# Tuning an antibody Fv against a helical ESAT-6-like surface

How do you grip a helical surface where small hydrophobic patches sit among charged side chains? Alanines offer little area to bury, and covering their acidic and basic neighbors costs hydration that the binder has to repay. That is the problem posed by this site on an ESAT-6-like protein from Brevibacteriaceae. All structures and binding outcomes here are computed rather than measured.

Target sequence: MSYFEVDSERVISAAGMANKSVETLSTETDALMAHLNSLADSWKGGAAQNFQSVAKEWEGVQRRVHESLGKIRDALQTAGTQYSDVENSNMRMFSA

Starting Fv: VH: QVQLVQSGAEVKKPGASVKVSCKASGYTFSLRFINWVRQAPGQGLEWMGWILPYYGDTNYAQKVQGRVTMTADTSTSTAYMDLRSLRSDDTAVYYCARLAQGGGFLALDVWGQGTTVTVSS VL: DIVMTQTPLSLSVTPGQPASISCKSSQSLDEGIFSTDLYWYLQKPGQPPQLLIYKISNRASGVPDRFSGSGSGTDFTLKISRVEAEDVGIYYCMQSNYNRATFGQGTKVEIK

This is the structural model for those sequences.
């Protein structure tokens, strides 16, 4: 087994696991936002000013988290495609 | 490809209940919000609620609170909407729809084909 | 709940001419505890709704650039620079947050 082939398989596997983590984090971030929004809605007439301030700050942070996770997902997809294309190209060019 | 495929049309009497299914394919079902939206004949769209299958968390529109239950079976990648104590004004096409990533809070990017529910005596 | 009011409710357009649809919210979408966003959907005859515009002005994938969204506060607009036969259907604005989403009553666009 060549060094290149082992690294390619490891990169593809690690990218898959990282992408699953990115998807899970994106989901957990949305779930927290949904729960905080539900809590704020249940306390009509206004959350305490401290809660409102913290919630607005988190909303801003959450948008940046989604943006960063999106960039990671794009980078992982690009890397996965490049290594997968090399593997598939080698197999398709294989002749008996 | 991402798809949401819904169960077939239903005819019900007032007071009965209906359970509409929405089977997902082509993505990680448990990790994406599923919304339900209905449309009465000749009327506009009405949002009913969402479910996050991973936790089973739900949020229902006020008009259907107490009569609706949304559930999900992650082993079959299927979401369900159960509407009880049906009235004639529940006659509508019921859609399931998936929340898009990065598109905002409720950008619904993939829709099921709709399930017609008719409530009549 | 935030009421979304669309005008006009019906619009007959000569092919190639512009169209404009107004959507007004009963309260500012910028002033709640959490921000809310504004979306536009098109429902073509016999089809489920499809997303056109998200976050006021961003076109969804595959949506032609003749569609544009704008607005802020309580006043939002969808413009079609040149209406084509395939644009026939009912247009809905929608505001959203995780707890409560509401649609406008719809604007039917047809070719005359």
């Amino acid at each position: 087994m060549s060094y290149f082939e082992v690294d390619s398989e490891r990169v593809i596997s690690a990218a898959g696991m990282a992408n699953k983590s990115v998807e899970t984090l994106s989901t957990e971030t949305d779930a927290l936002m949904a729960h905080l929004n539900s809590l704020a809605d249940s306390w009509k007439g206004g959350a305490a000013q401290n809660f409102q301030s913290v919630a607005k700050e988190w909303e801003g942070v959450q948008r940046r988290v989604h943006e960063s996770l999106g960039k990671i997902r794009d980078a992982l997809q690009t890397a996965g495609t490049q290594y997968s294309d090399v593997e598939n190209s080698n197999m398709r060019m294989f002749s008996a | 490809q991402v798809q949401l495929v819904q169960s077939g049309a239903e005819v019900k009497k007032p007071g009965a209940s209906v359970k509409v299914s929405c089977k997902a394919s082509g993505y990680t079902f448990s990790l994406r919000f599923i919304n339900w939206v209905r449309q009465a004949p000749g009327q506009g769209l009405e949002w009913m609620g969402w479910i996050l299958p991973y936790y089973g968390d739900t949020n229902y529109a006020q008009k259907v609170q107490g009569r609706v239950t949304m559930t999900a079976d992650t082993s079959t990648s299927t979401a369900y909407m159960d509407l009880r104590s049906l009235r004639s004004d529940d006659t509508a096409v019921y859609y399931c729809a998936r929340l898009a990533q990065g598109g905002g809070f409720l950008a619904l990017d993939v829709w099921g084909q709709g399930t017609t529910v008719t409530v009549s005596s | 709940d935030i009421v979304m009011t669309q005008t006009p409710l019906s619009l007959s357009v000569t092919p190639g001419q512009p169209a404009s649809i107004s959507c007004k919210s009963s309260q500012s979408l910028d002033e709640g505890i959490f921000s809310t966003d504004l979306y536009w959907y098109l429902q073509k005859p016999g089809q489920p709704p499809q997303l056109l515009i998200y976050k006021i002005s961003n076109r969804a994938s595959g949506v032609p650039d003749r569609f544009s969204g704008s607005g802020s506060g309580t006043d939002f607009t969808l413009k079609i620079s040149r209406v084509e036969a395939e644009d026939v259907g009912i247009y809905y604005c929608m505001q959203s947050n995780y707890n409560r989403a509401t649609f406008g009553q719809g604007t039917k666009v047809e070719i005359k």

Binder residues carry a VH or VL label, and unlabeled residues belong to the target. Numbering runs sequentially along each chain, with no antibody numbering scheme.

## Hydrophobic contacts in CDR-L1, CDR-H2 and CDR-L3

With VL Ile33Asn/Phe34Arg, predicted binding comes out far weaker than for the starting design. VL Ile33 originally rests against Ala40 and Gln52, while VL Phe34 spreads across Met33, Leu36, Asn37, Ala40, Ala55 and Glu59. The candidate has no reliable modelled pose. Polar replacements probably suit this largely nonpolar patch poorly, though the two swaps cannot be judged separately.

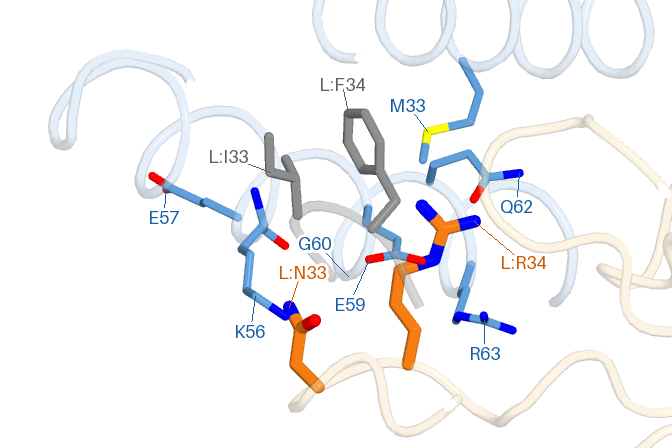
VL Ile33Asn/Phe34Arg is overlaid on the earlier pose near Met33, Lys56, Glu59 and Arg63, with old side chains gray, new ones orange and target residues blue. These views use one predicted model apiece and draw its polar contacts as dashes; some don't hold up in repeat predictions, and the text doesn't count them.

The next candidate, VH Leu52Pro, is a large predicted regression from the start. The leucine in CDR-H2 leans on Thr27, and with proline no convincing complex emerges. Proline has less reach and restricts the backbone, so either lost contact or a distorted loop could be responsible.

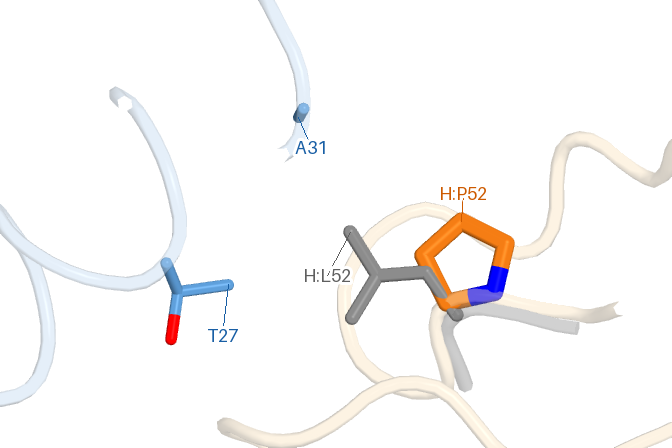
VH Leu52Pro is shown beside Thr27 and Ala31.

Predicted binding, given VL Tyr98Glu, drops. This CDR-L3 tyrosine hydrogen-bonds to Asp30 and covers Met33 and Ala34. The glutamate version cannot be placed with confidence, but it would remove the ring and could bring a negative charge near Asp30. The starting design stays in place.

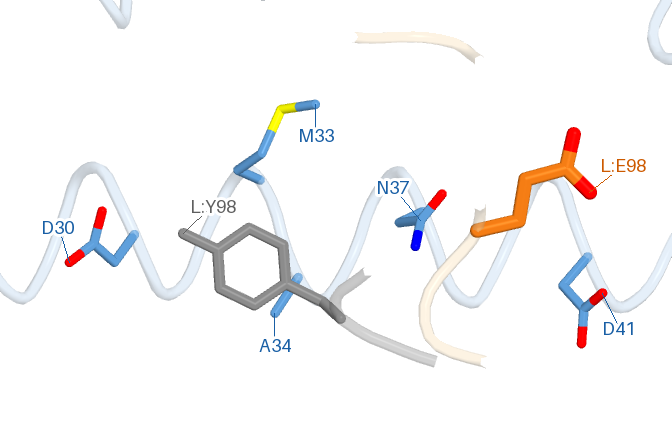
VL Tyr98Glu is overlaid on the earlier pose among Asp30, Met33, Ala34, Asn37 and Asp41.

## Charged neighbors of CDR-L1 and CDR-H1

With VH Leu99Ala/VL Ser35Asp, modelled binding comes out stronger, making this the best design so far. VL Ser35 hydrogen-bonds to Glu59 and Arg63. Aspartate keeps the backbone bond to Glu59 and forms salt bridges with Lys56 and Arg63, which plausibly outweigh the repulsion from Glu59.

VH position 99 has no consistent target contact before or after, but an indirect contribution remains possible. Elsewhere, VH Leu52 picks up Ala31 and the VH Gly102 backbone bonds to Asp30, while VL Asn97 loses its bond to Asn37. Both swaps carry forward.

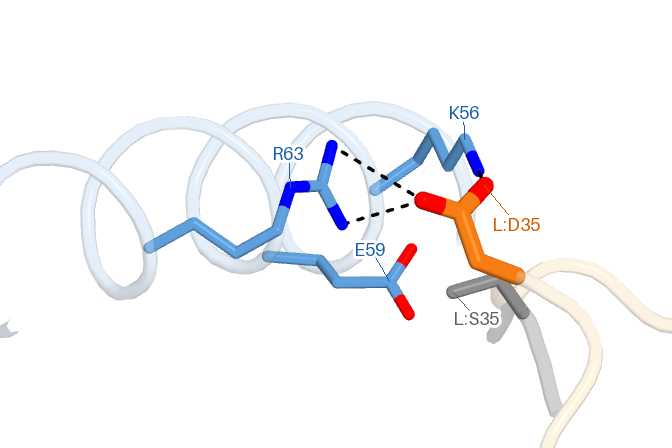
VL Ser35Asp is shown with Lys56, Glu59 and Arg63.

VH Arg32Tyr is a predicted improvement on the best design so far and is also kept. The CDR-H1 arginine has no lasting partner, whereas tyrosine lies against Glu23 and hydrogen-bonds to it. You might expect arginine to suit a glutamate better, but the stiffer ring probably holds its hydrogen-bond donor in a more useful place.

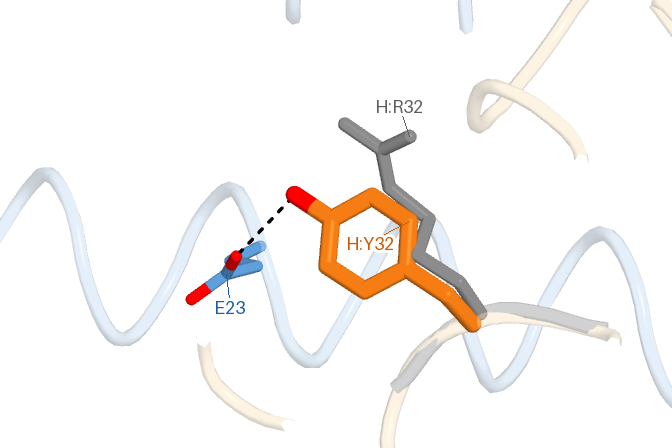
VH Arg32Tyr is shown next to Glu23.

## CDR-H3 and the surrounding hydrophobic contacts

Computed binding, given VH Gly102Glu, drops sharply. The glycine's backbone hydrogen-bonds to Asp30, and the variant yields no dependable pose. A likely cause is that the swap puts a carboxylate where the loop approaches an acidic residue.

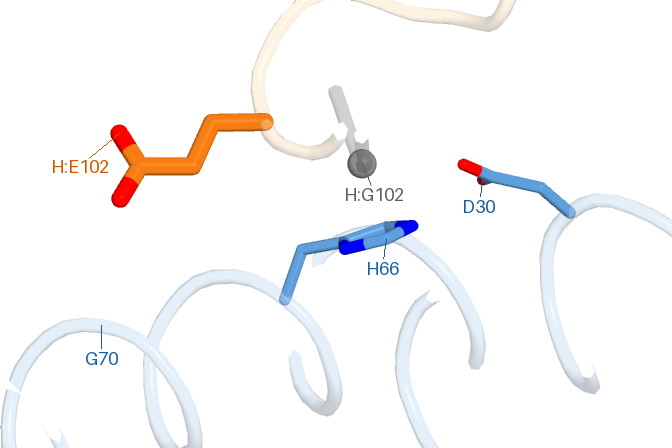
VH Gly102Glu is shown with Asp30, His66 and Gly70.

With VH Gly102Ala/VL Ile33Pro, predicted binding comes out far weaker than for the best design so far. Before the swaps, VH Gly102 bonds to Asp30, and VL Ile33 touches Ala40 and Gln52 while its backbone bonds to Lys56. The new arrangement is unresolved. Proline may bend CDR-L1 out of position, although the alanine could contribute too.

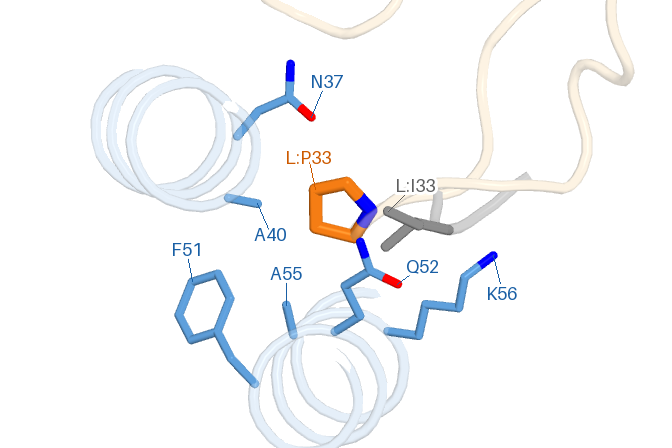
VL Ile33Pro is shown near Ala40, Gln52, Ala55 and Lys56.

VH Trp50Leu/VL Phe34His is a large computed step backward. VH Trp50 covers Ala34, and VL Phe34 occupies the broad patch around Met33, Leu36 and Ala55. There is no trustworthy pose to inspect afterward. Leucine offers less surface than tryptophan and histidine is more polar than phenylalanine, so either swap could weaken hydrophobic burial.

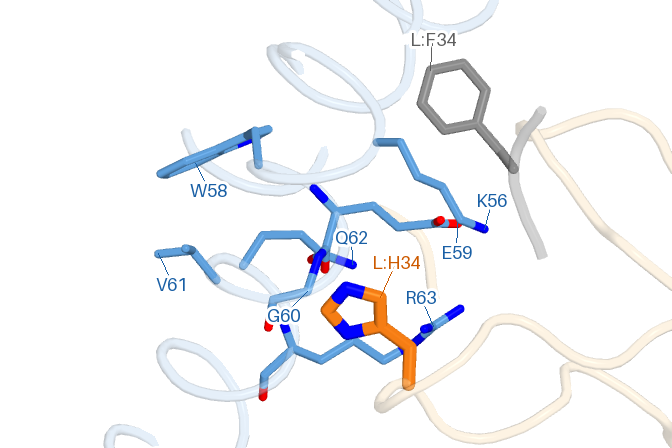
VL Phe34His is overlaid on the earlier pose near Lys56, Trp58, Glu59 and Arg63.

Expected binding, given VH Leu52Tyr, falls steeply. The leucine now contacts Thr27 and Ala31, and the tyrosine candidate settles into no clear binding mode. Together with the proline result, this suggests a space that suits leucine's particular size and shape.

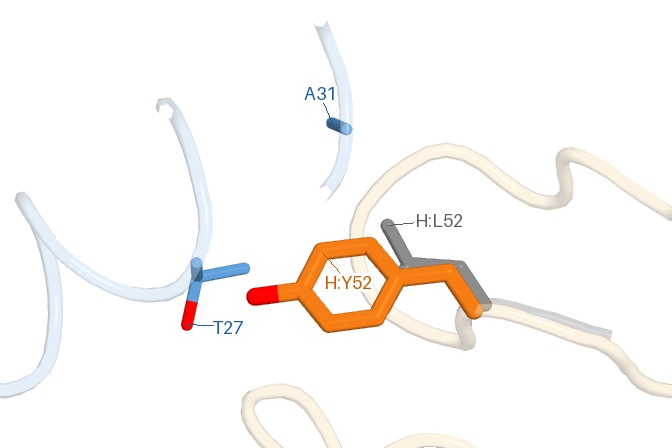
VH Leu52Tyr is overlaid on the earlier pose beside Thr27 and Ala31.

With VH Gly102Asn, predicted binding comes out about equal to the best design so far. The backbone bond to Asp30 gives way to a glancing contact with Arg73. VH Gln101 gains a hydrogen bond to Arg73, perhaps offsetting lost VH contacts with Glu28, Ala31 and Ala34. Glycine therefore appears replaceable, and glutamate's trouble may lie in its charge or length. The swap is not kept.

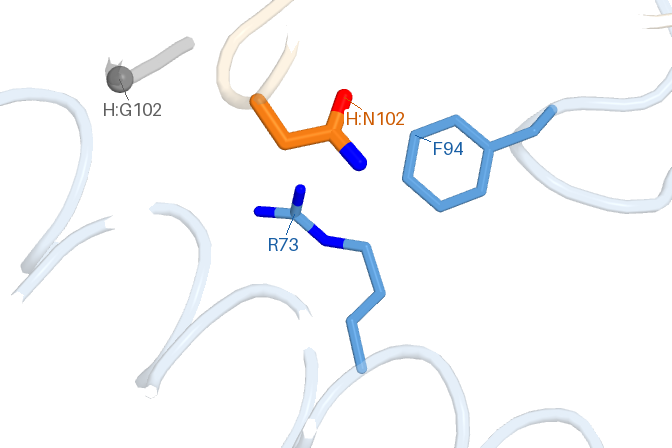
VH Gly102Asn is shown near Arg73 and Phe94, with the old binder overlaid on the new pose.

## Polar positions in CDR-L1 and CDR-H2

VL Asp35Ser/Ser96Ala is a predicted regression. The restored VL Ser35 hydrogen-bonds to Glu59 but gives up the salt bridges to Lys56 and Arg63, while VL position 96 makes no persistent contact either way. VH Phe105 gains contacts, but others disappear, including the bond from VL Tyr98 to Asp30. Lost charge pairing is a reasonable explanation, though the second swap prevents a clean assignment.

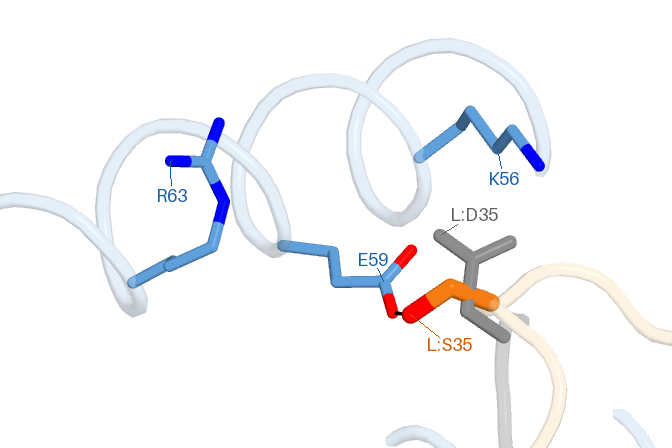
VL Asp35Ser is shown with Lys56, Glu59 and Arg63.

Modelled binding, given VH Tyr54Arg/VL Asp35Ser, stays about level. VH Tyr54 touches Thr27 and hydrogen-bonds to Glu28, and arginine replaces those contacts with a salt bridge to Glu28. VL Ser35 again gives up the salt bridges, this time hydrogen-bonding to Glu59 and Arg63. A gain on one chain may cancel a loss on the other. Neither swap carries forward.

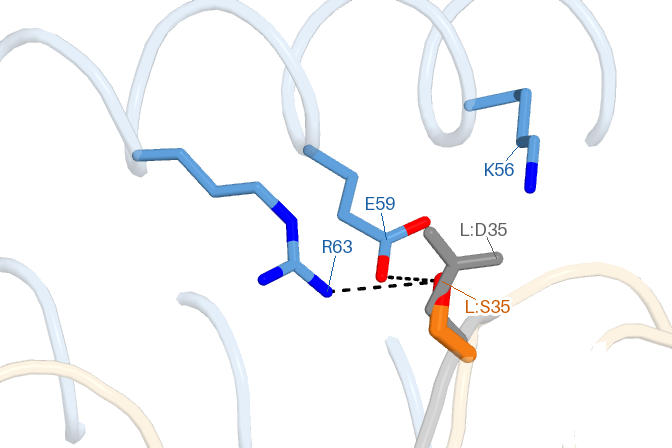
The VL Asp35Ser swap of this candidate is shown beside Lys56, Glu59 and Arg63.

With VH Asp57Met/VL Gly32Gln, predicted binding comes out stronger, and both swaps join the best design so far. VH Asp57 hydrogen-bonds to His35, whereas methionine lies across both Ala34 and His35, a sensible place for a flexible nonpolar chain. VL Gly32 only grazes Lys56, and its replacement has no regular partner.

VH Phe105 also settles onto Asp30, Met33 and Ala34, while some other VH contacts with Glu28, Ala31 and Ala34 lapse. Methionine offers the more visible explanation, but neither swap is tested alone.

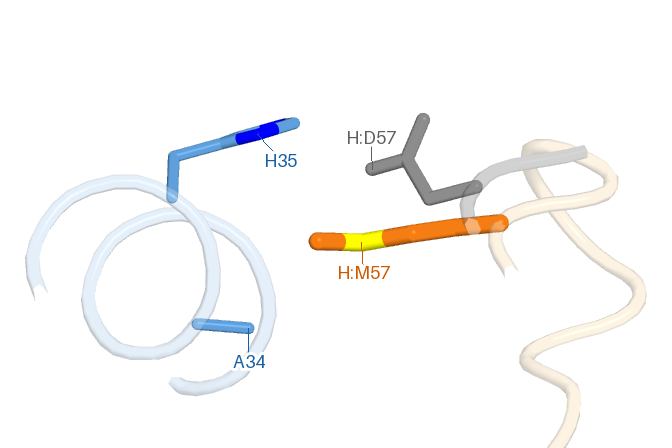
VH Asp57Met is shown with Ala34 and His35.

## CDR-H3, CDR-L3 and their neighbors

VH Phe105Trp/VL Tyr98Arg is a computed step down from the best design so far. VH Phe105 covers Asp30, Met33 and Ala34, but the larger tryptophan merely brushes Asp30 and Asn37. VL Tyr98, which by now sits against Ala40 and Asp41, becomes an arginine paired with Asp41. VL Phe34 also loses Leu36. The new salt bridge seems too little to repay the lost packing.

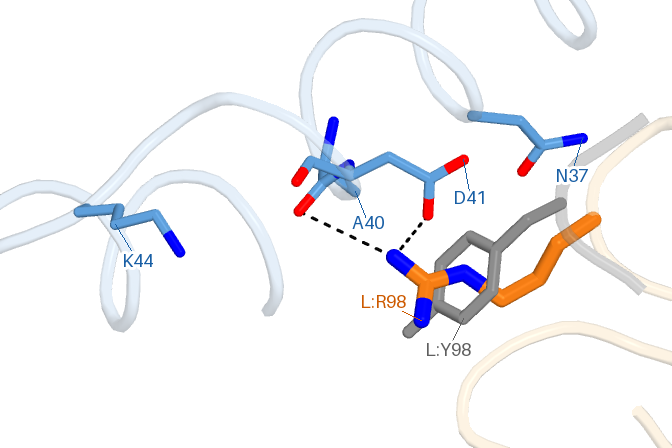
VL Tyr98Arg is shown among Asn37, Ala40, Asp41 and Lys44.

Predicted binding, given VH Phe33Arg/VL Tyr98Leu, drops heavily. VH Phe33 rests on Asp30, and arginine turns that contact into a salt bridge. VL Leu98 touches Asp30 and Met33 instead of the tyrosine's Ala40 and Asp41. Meanwhile VH Gly102 loses its bond to Asp30, and VH Phe105 leaves Asp30 and Met33. Disrupting this cluster probably costs more than the charge pair provides.

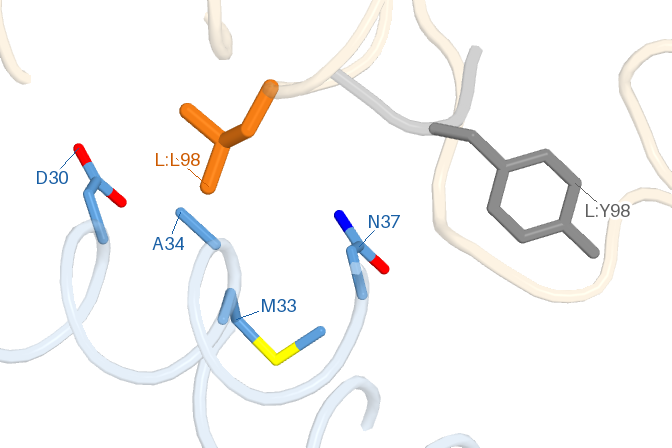
VL Tyr98Leu is shown near Asp30, Met33, Ala34 and Asn37, with the old binder overlaid on the new pose.

With VL Ile33Gly/Asn99Tyr, modelled binding comes out far weaker. Glycine loses the isoleucine's hold on Ala40, Gln52 and Lys56. VL Asn99 touches Asn37 and hydrogen-bonds to Ser38 and the Ala34 backbone, while tyrosine instead bonds to Asp30 and Gln62 and covers Met33 and Ala34. The Fv shifts, losing VH contacts with Thr27, Asp30 and Met33, so the tyrosine's new partners may simply reflect a poorer overall fit.

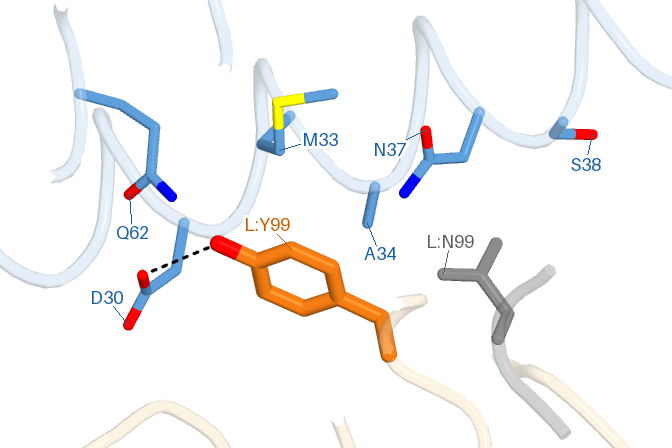
VL Asn99Tyr is shown with Asp30, Met33, Ala34, Asn37, Ser38 and Gln62.

VH Tyr55Asn/Gln101Tyr is a large predicted regression. VH Tyr55 bonds to Glu28 and lies against it and Ala31, while the shorter asparagine scarcely reaches Ala31. At VH position 101, hydrogen bonds to Thr27 and the Glu23 backbone give way to a bond to Arg73, with the ring against Glu23 and Ser26. The binder repositions, and VH Thr28 loses its bond to Glu23. Either swap could be what unseats it.

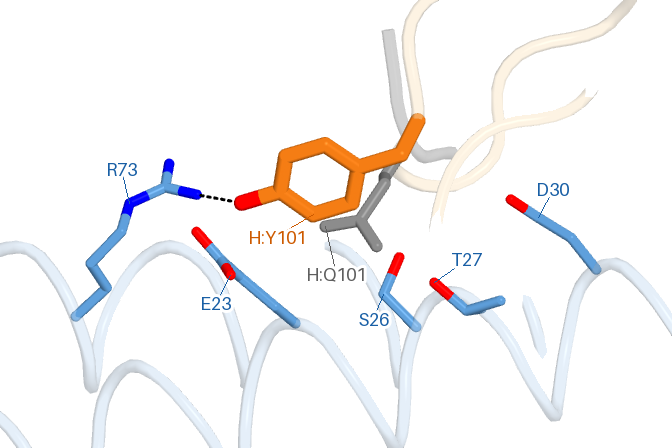
VH Gln101Tyr is shown among Glu23, Ser26, Thr27, Asp30 and Arg73.

## The whole interface

The best design overall carries VH Arg32Tyr/Asp57Met/Leu99Ala and VL Gly32Gln/Ser35Asp. It is predicted to bind far better than the start, and its interface is modelled with confidence.

Final Fv: VH: QVQLVQSGAEVKKPGASVKVSCKASGYTFSLYFINWVRQAPGQGLEWMGWILPYYGMTNYAQKVQGRVTMTADTSTSTAYMDLRSLRSDDTAVYYCARAAQGGGFLALDVWGQGTTVTVSS VL: DIVMTQTPLSLSVTPGQPASISCKSSQSLDEQIFDTDLYWYLQKPGQPPQLLIYKISNRASGVPDRFSGSGSGTDFTLKISRVEAEDVGIYYCMQSNYNRATFGQGTKVEIK

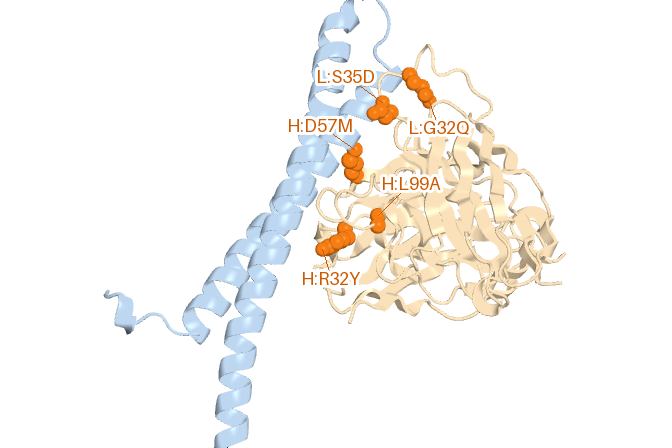
The final complex is shown with the target pale blue, the binder pale orange and side chains that differ from the start as orange spheres.

The predictions favor hydrophobic side chains that fit closely over the helices. VL Ile33 and VL Phe34 cover the region around Ala40 and Ala55, VH Trp50, VH Met57 and VH Phe105 surround Ala34, VH Phe33 rests on Asp30, and VH Leu52 meets Thr27. Of these, only VH Leu52 is tested alone, so the case for the others rests on contacts and paired swaps.

Around that core, the models favor neutral hydrogen-bond donors for the acidic stretch: VH Tyr32 at Glu23, the one isolated improvement, along with VH Tyr55 at Glu28 and VH Gln101 near Glu23 and Thr27. They also support a carboxylate at VL position 35 between Lys56 and Arg63, tyrosine at VL position 98, a compact amide at VL position 99, and glycine or asparagine at VH position 102.

The predictions argue against glutamate at VH position 102 or VL position 98, proline or tyrosine at VH position 52, and stripping the hydrophobic pair from CDR-L1. They also give little reason to trade an aromatic contact for a salt bridge, since no candidate that does so improves predicted binding.